Engineer: The target is an L,D-TPase catalytic domain-containing protein from Spirochaetia, possibly just one domain of it.

Target sequence: MQDSVDFPVGQNNRLLTENREAYDRRDLKALAKALLSETQLYGIVIWKSRHKLAVFDQRGVELLSFDAGIGGDSEGGQKPKQYEYDGRTPEGIYRIFRFYTLDALKESESYKELAKLNGFYLTAKLGYSLYGKPGKDAGKNVFGPRFYGIDYPAASDIWRYRQALKAGDVPEDKKRKLPMRIGSGIAIHGTNDPASVGKTFGSGCIRLLNEDIIKLDPFMNPGMPVIIFP

Starting nanobody, numbered sequentially along the chain: QVQLVESGGGLVQAGGSLRLSCAASGSILDILLMGWYRQAPGKQRELVATISSGGSTLYADSVKGRFTISRDNAKNTVYLQMNSLKPEDTAVYYCRHSIFLRGRWTSYWGQGTQVTVSS

A model of the two together, with the target as the first chain:
């Protein structure tokens, strides 16, 4: 079958496979030892079932903890993301590869990209949504003041997606007449809907209150591990 | 690529002051965060202070009120003014610049400068 998989950012990320036993035990101390270093001092842990996101250090100690919104699918967010538009938040070990912030100079690329993303939802105004559906306007500043992109899909996600394709478990994309793609564009970001934080709601990204996400700045570093537990 | 040049370390008596600086080579518009970190012998590297391109600062609790971070965007330089120094401030101090350029987010680290605070 010739089905184009989008060029996946995390296709060489084998961190879950390499750390499977510690991940399955929820052993944050062992994971911190494996994932952190002198130039990667902190990680993010997300507990989907608890609706919590925390920063952890090299000892595996959670330093800061915040309520988090996760993706809401018809099954209540219990399954890991498997394909585009399934509404699910991934599970596994990822790395942060992108950082956009409004706390940057307005001429900077990071500021412009986030302003564009937030402004795009603004221009999807009366009668239109981000996804082109009339009457479903997401409002302005949907991503809030910070956007941290993670490298979903990782190698383990790609393997699971291929198994689902073989089994016929990936629904058809009606426009393309092909199975739905694996998806991308998963991030930790702020929100214009604080009531959705701490709940299973939305399209699969991880949402924090705007006042909470800005507190992550001093810990953030390219390649920072993000551990997502069920 | 980007190189960071640190200066200002040295030996100082307790209660004294030092000013560290760290300059990035070239004209780089999109330095999102600049920061100082330190590593004492036998310990893990720890955050000391950060400053965003918009000027927002955060400090480790152990240095609040004694250390001040600032940046000069025109020179791509970050400074750490260290006052009321204590022997426990003895460490190698590293600067970090977090840079976003052409869709790529990268951190650069300095080689470190020794700060020694004697009793």

Analyst: Every structure and binding outcome here is predicted, and none is measured.

Engineer: What does G54S do in the nanobody's CDR2?

Analyst: Computed binding goes down. G54 only grazes the target's D103, whereas serine packs against it and makes a hydrogen bond. Elsewhere, the binder's R45 stops packing on the target's E38. The new bond may not make up for losing glycine's backbone freedom.

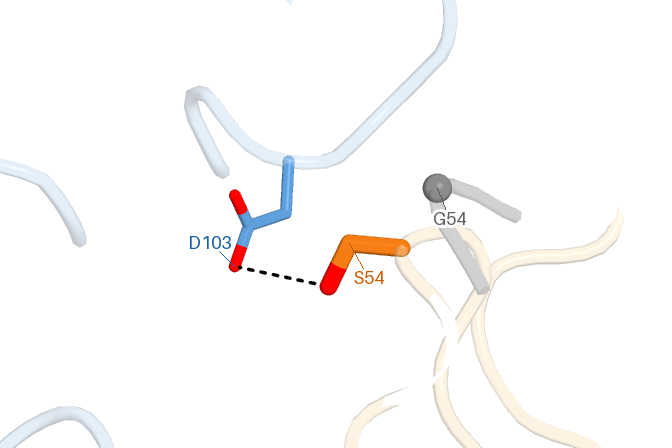
G54S beside target D103, with the old side chain in gray, the new one in orange and target residues in blue. Here and below, any dashes link polar atoms that lie close in one sampled model; the text follows the consensus of the predictions, so the two can differ.

Engineer: And D30Y, in CDR1?

Analyst: That is a large predicted loss. D30 rests against the target's S108 and hydrogen-bonds to the backbone of its E109, despite the like charge nearby. With tyrosine, no reliable binding pose emerges, so I can only suggest that the ring is a poor substitute for a short hydrogen-bond acceptor.

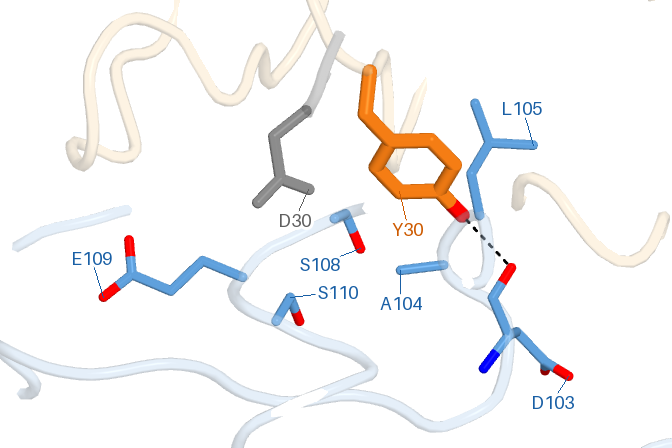
D30Y with target residues D103 to L105 and S108 to S110.

Engineer: How does T50V+G54H fare in CDR2?

Analyst: It is inferior by the score. Valine packs on the target's P218 as threonine did, and histidine adds packing and a hydrogen bond with the target's D103. I can't separate the two mutations, but both variants that replace G54 gain that bond and still fare worse.

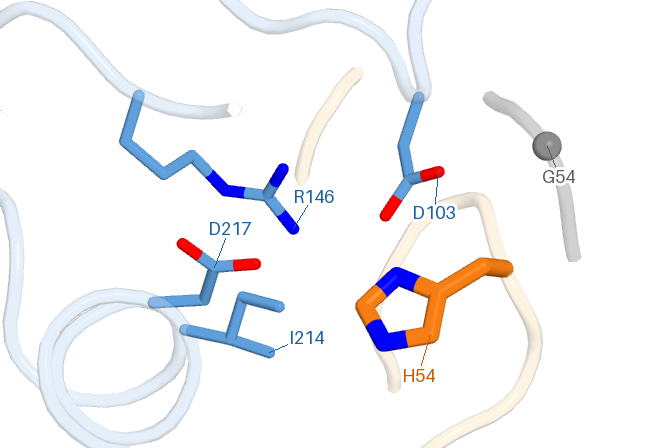
G54H with target D103, R146, I214 and D217.

Engineer: What about S53I, in the same loop?

Analyst: Computed binding stays about level, so the start remains the running best. Serine's hydrogen bond to the backbone of target L105 gives way to isoleucine packing on target D103 and A104. The binder's S52 also loses its bond to D103. The added packing may roughly offset the lost polar contacts.

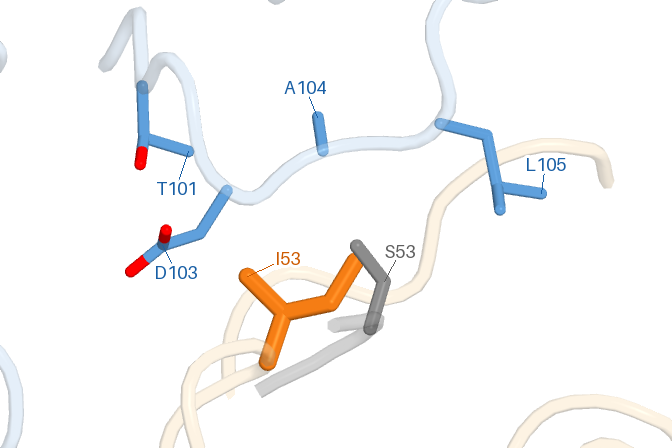
S53I with target T101, D103, A104 and L105.

Engineer: What happens with S52H next door?

Analyst: It is predicted to weaken binding. Histidine packs on the target's T101 and D217 but gives up serine's hydrogen bond to D103. The binder's G54 gains a backbone bond with D103, while its Q44 leaves the target's Q58. A small hydroxyl probably fits here more easily than a ring.

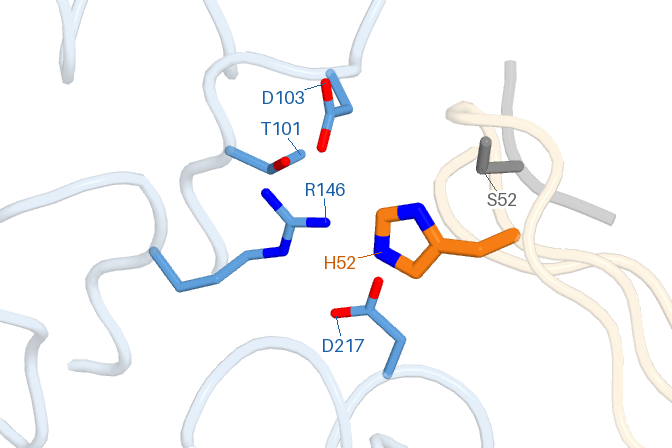
S52H with target T101, D103, R146 and D217.

Engineer: Back in CDR1, how does L29T do?

Analyst: Computed binding goes up, and this becomes the running best. Neither leucine nor threonine holds a steady contact with the target at this stage, so the contacts don't explain the gain.

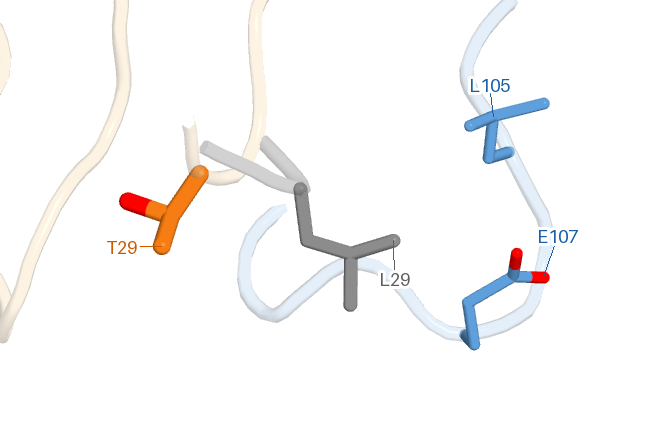
L29T with target L105 and E107.

Engineer: With T29 in place, what does D30V do?

Analyst: This variant is expected to be a much weaker binder. Valine still touches the target's S108, but its side chain cannot hydrogen-bond to the E109 backbone. The binder's L32 and F100 both come off target S110. Around target D103, the binder's S53 and G54 gain hydrogen bonds and S56 loses one. Aspartate's backbone bond seems to matter more than any repulsion from E109.

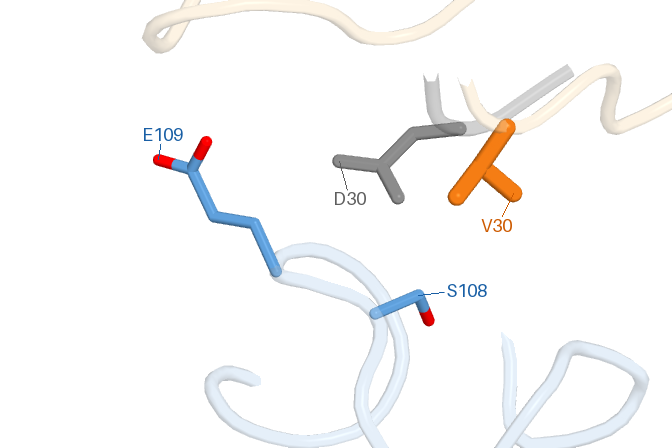
D30V with target S108 and E109.

Engineer: And D30E, which keeps the charge?

Analyst: It brings a predicted loss. Glutamate, one carbon longer, packs on and hydrogen-bonds to the target's S108, but the bond to the E109 backbone is gone. The binder's L47 gains packing on target P218, and its W105 loses contact with target F97. Taken with tyrosine and valine, this suggests that the site needs aspartate's particular reach as well as an acceptor.

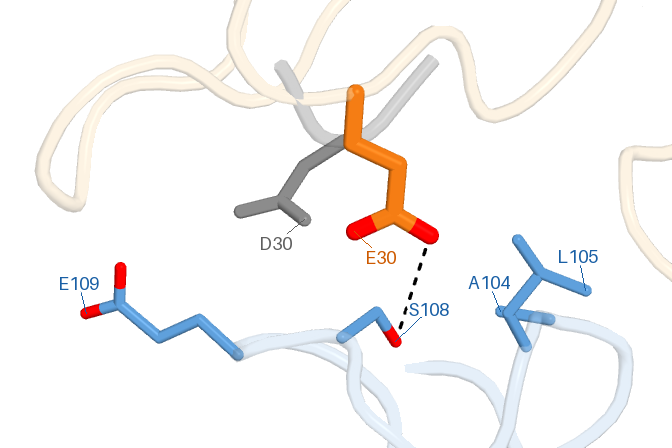
D30E with target A104, L105, S108 and E109.

Engineer: What does G55N change in CDR2?

Analyst: Predicted binding is essentially unchanged, and the mutation is not kept. Glycine and asparagine both barely brush the target's D103, so the side chain probably has little to do at the interface.

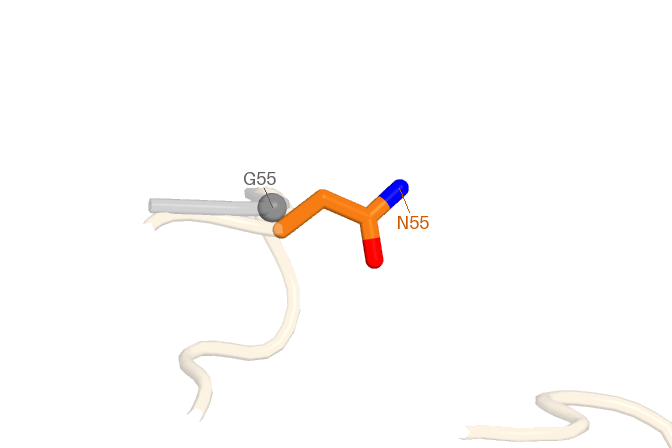
G55N, with no target residue near enough to be drawn.

Engineer: How about S53F+F100Q, across CDR2 and CDR3?

Analyst: The pair is superior by the score and joins T29 in the running best. S53 had only been skimming the target's D103, A104 and L105, and phenylalanine packs on all three. The binder's F100 lay against target Y100, E109 and S110. Glutamine packs on target R98, F99, Y100 and S110, and hydrogen-bonds to the F99 backbone and to E109. The binder's S56 loses its bond to D103, and W105 loses packing on F97.

Engineer: Which mutation deserves the credit?

Analyst: Neither appears alone, so I can't say. Glutamine's amide can both donate and accept hydrogen bonds, which plausibly suits that partly polar patch. The ring at 53 covers more surface, though isoleucine also added packing there with no predicted benefit.

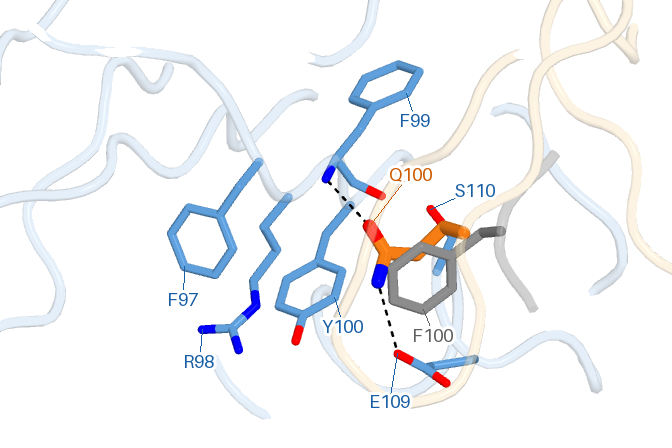
F100Q with target F97 to Y100, E109 and S110.

Engineer: What comes of L33F+G103L, in CDR1 and CDR3?

Analyst: Computed binding goes down sharply. Phenylalanine keeps leucine's contact with the target's D217 and adds F99. However, the binder's G103 had backbone hydrogen bonds to target R98 and E109, and leucine there only grazes Y100 and E109. The binder's W105 also slips off R98. Glycine may allow a loop shape that leucine cannot adopt, though the ring at 33 could share the blame.

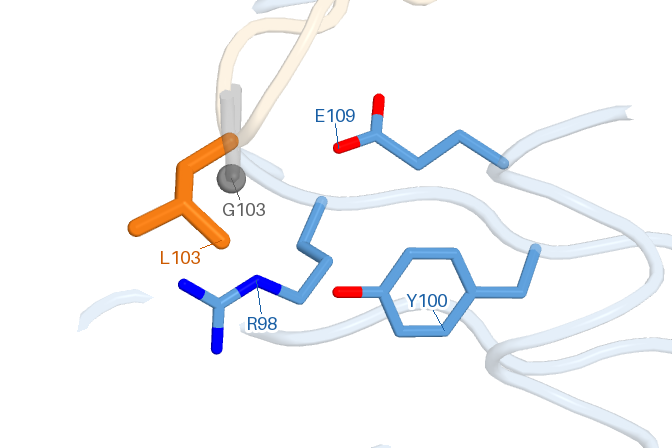
G103L with target R98, Y100 and E109.

Engineer: And R102H, in CDR3?

Analyst: There is no real predicted gain or loss, so arginine stays. Both residues hydrogen-bond to the target's E109 through their own backbone, which probably explains why the side chain matters little.

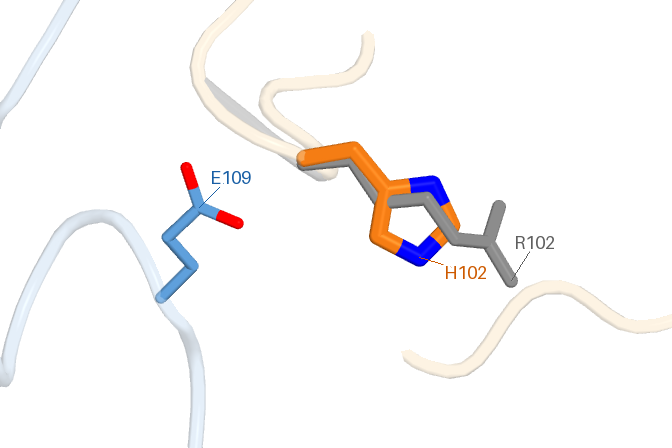
R102H with target E109.

Engineer: Further along CDR3, what does S107R do?

Analyst: It is predicted to weaken binding greatly. Serine hydrogen-bonds to the target's N221 and packs on P222. Arginine touches both, but trades the N221 bond for one to the backbone of target T39. A long, charged side chain may be hard to accommodate where the small one sat.

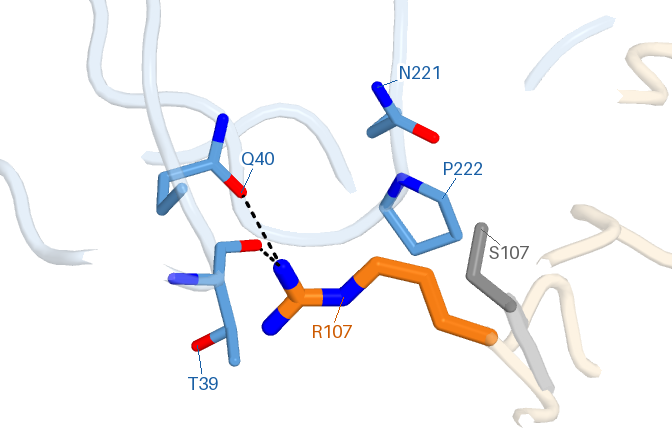
S107R with target T39, Q40, N221 and P222.

Engineer: What about L33N, in CDR1?

Analyst: That is a predicted gain, and it enters the running best. Leucine simply packed on the target's D217, whereas asparagine hydrogen-bonds to the backbones of D217 and M220. Elsewhere, the binder's T29 now packs on target L105, its L47 packs on L41, and its T50 bonds to the P218 backbone. The small amide appears to satisfy backbone groups that a hydrophobic side chain cannot.

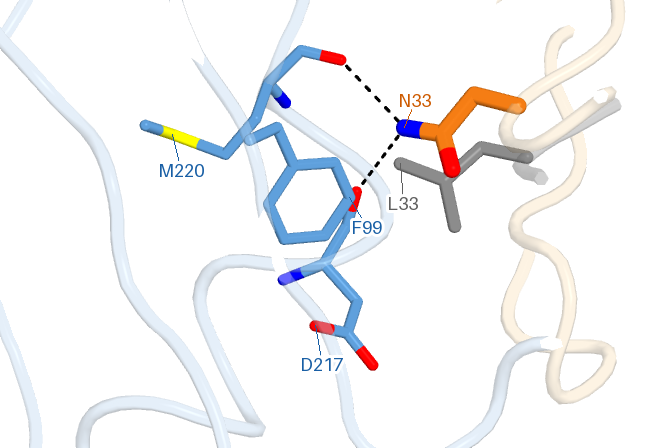
L33N with target F99, D217 and M220.

Engineer: Which design is best overall?

Analyst: The one carrying L29T+L33N+S53F+F100Q. It is expected to be a much stronger binder than the start, and its interface is predicted with confidence.

Final sequence: QVQLVESGGGLVQAGGSLRLSCAASGSITDILNMGWYRQAPGKQRELVATISFGGSTLYADSVKGRFTISRDNAKNTVYLQMNSLKPEDTAVYYCRHSIQLRGRWTSYWGQGTQVTVSS

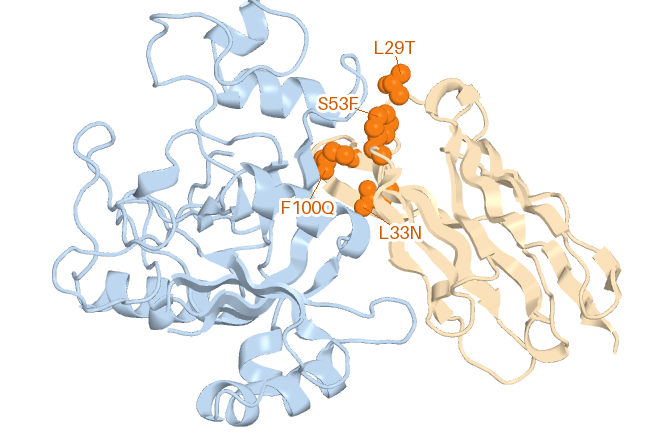
The final complex, with the target in pale blue, the binder in pale orange and the side chains that differ from the start as orange spheres.

Engineer: So what does this target want from a binder?

Analyst: The predictions favor short or amide-bearing side chains that reach the target's backbone. On the binder, that means D30 for target E109, N33 for D217 and M220, and Q100 for F99. The binder's R102 and G103 add bonds to E109 through their own backbones, and G103 also reaches R98.

Around those bonds sits modelled packing. The binder's W105, never varied, lies across target I96, R98, F99, Y148 and M220 to P222. Its L32 meets F99 and S110, L58 meets Y42, P218 and F219, and F53 covers D103 to L105, although F53 and Q100 are supported only as a pair. Threonine is favored over leucine at binder position 29, while 55 and 102 tolerate the substitutions tried.

The predictions argue against replacing the binder's D30, even with glutamate, and against enlarging S52, G54 or S107. G103 is probably best left alone too, though that evidence comes from a double mutation. An extra hydrogen bond to the target's D103 is not enough, by itself, to expect stronger binding.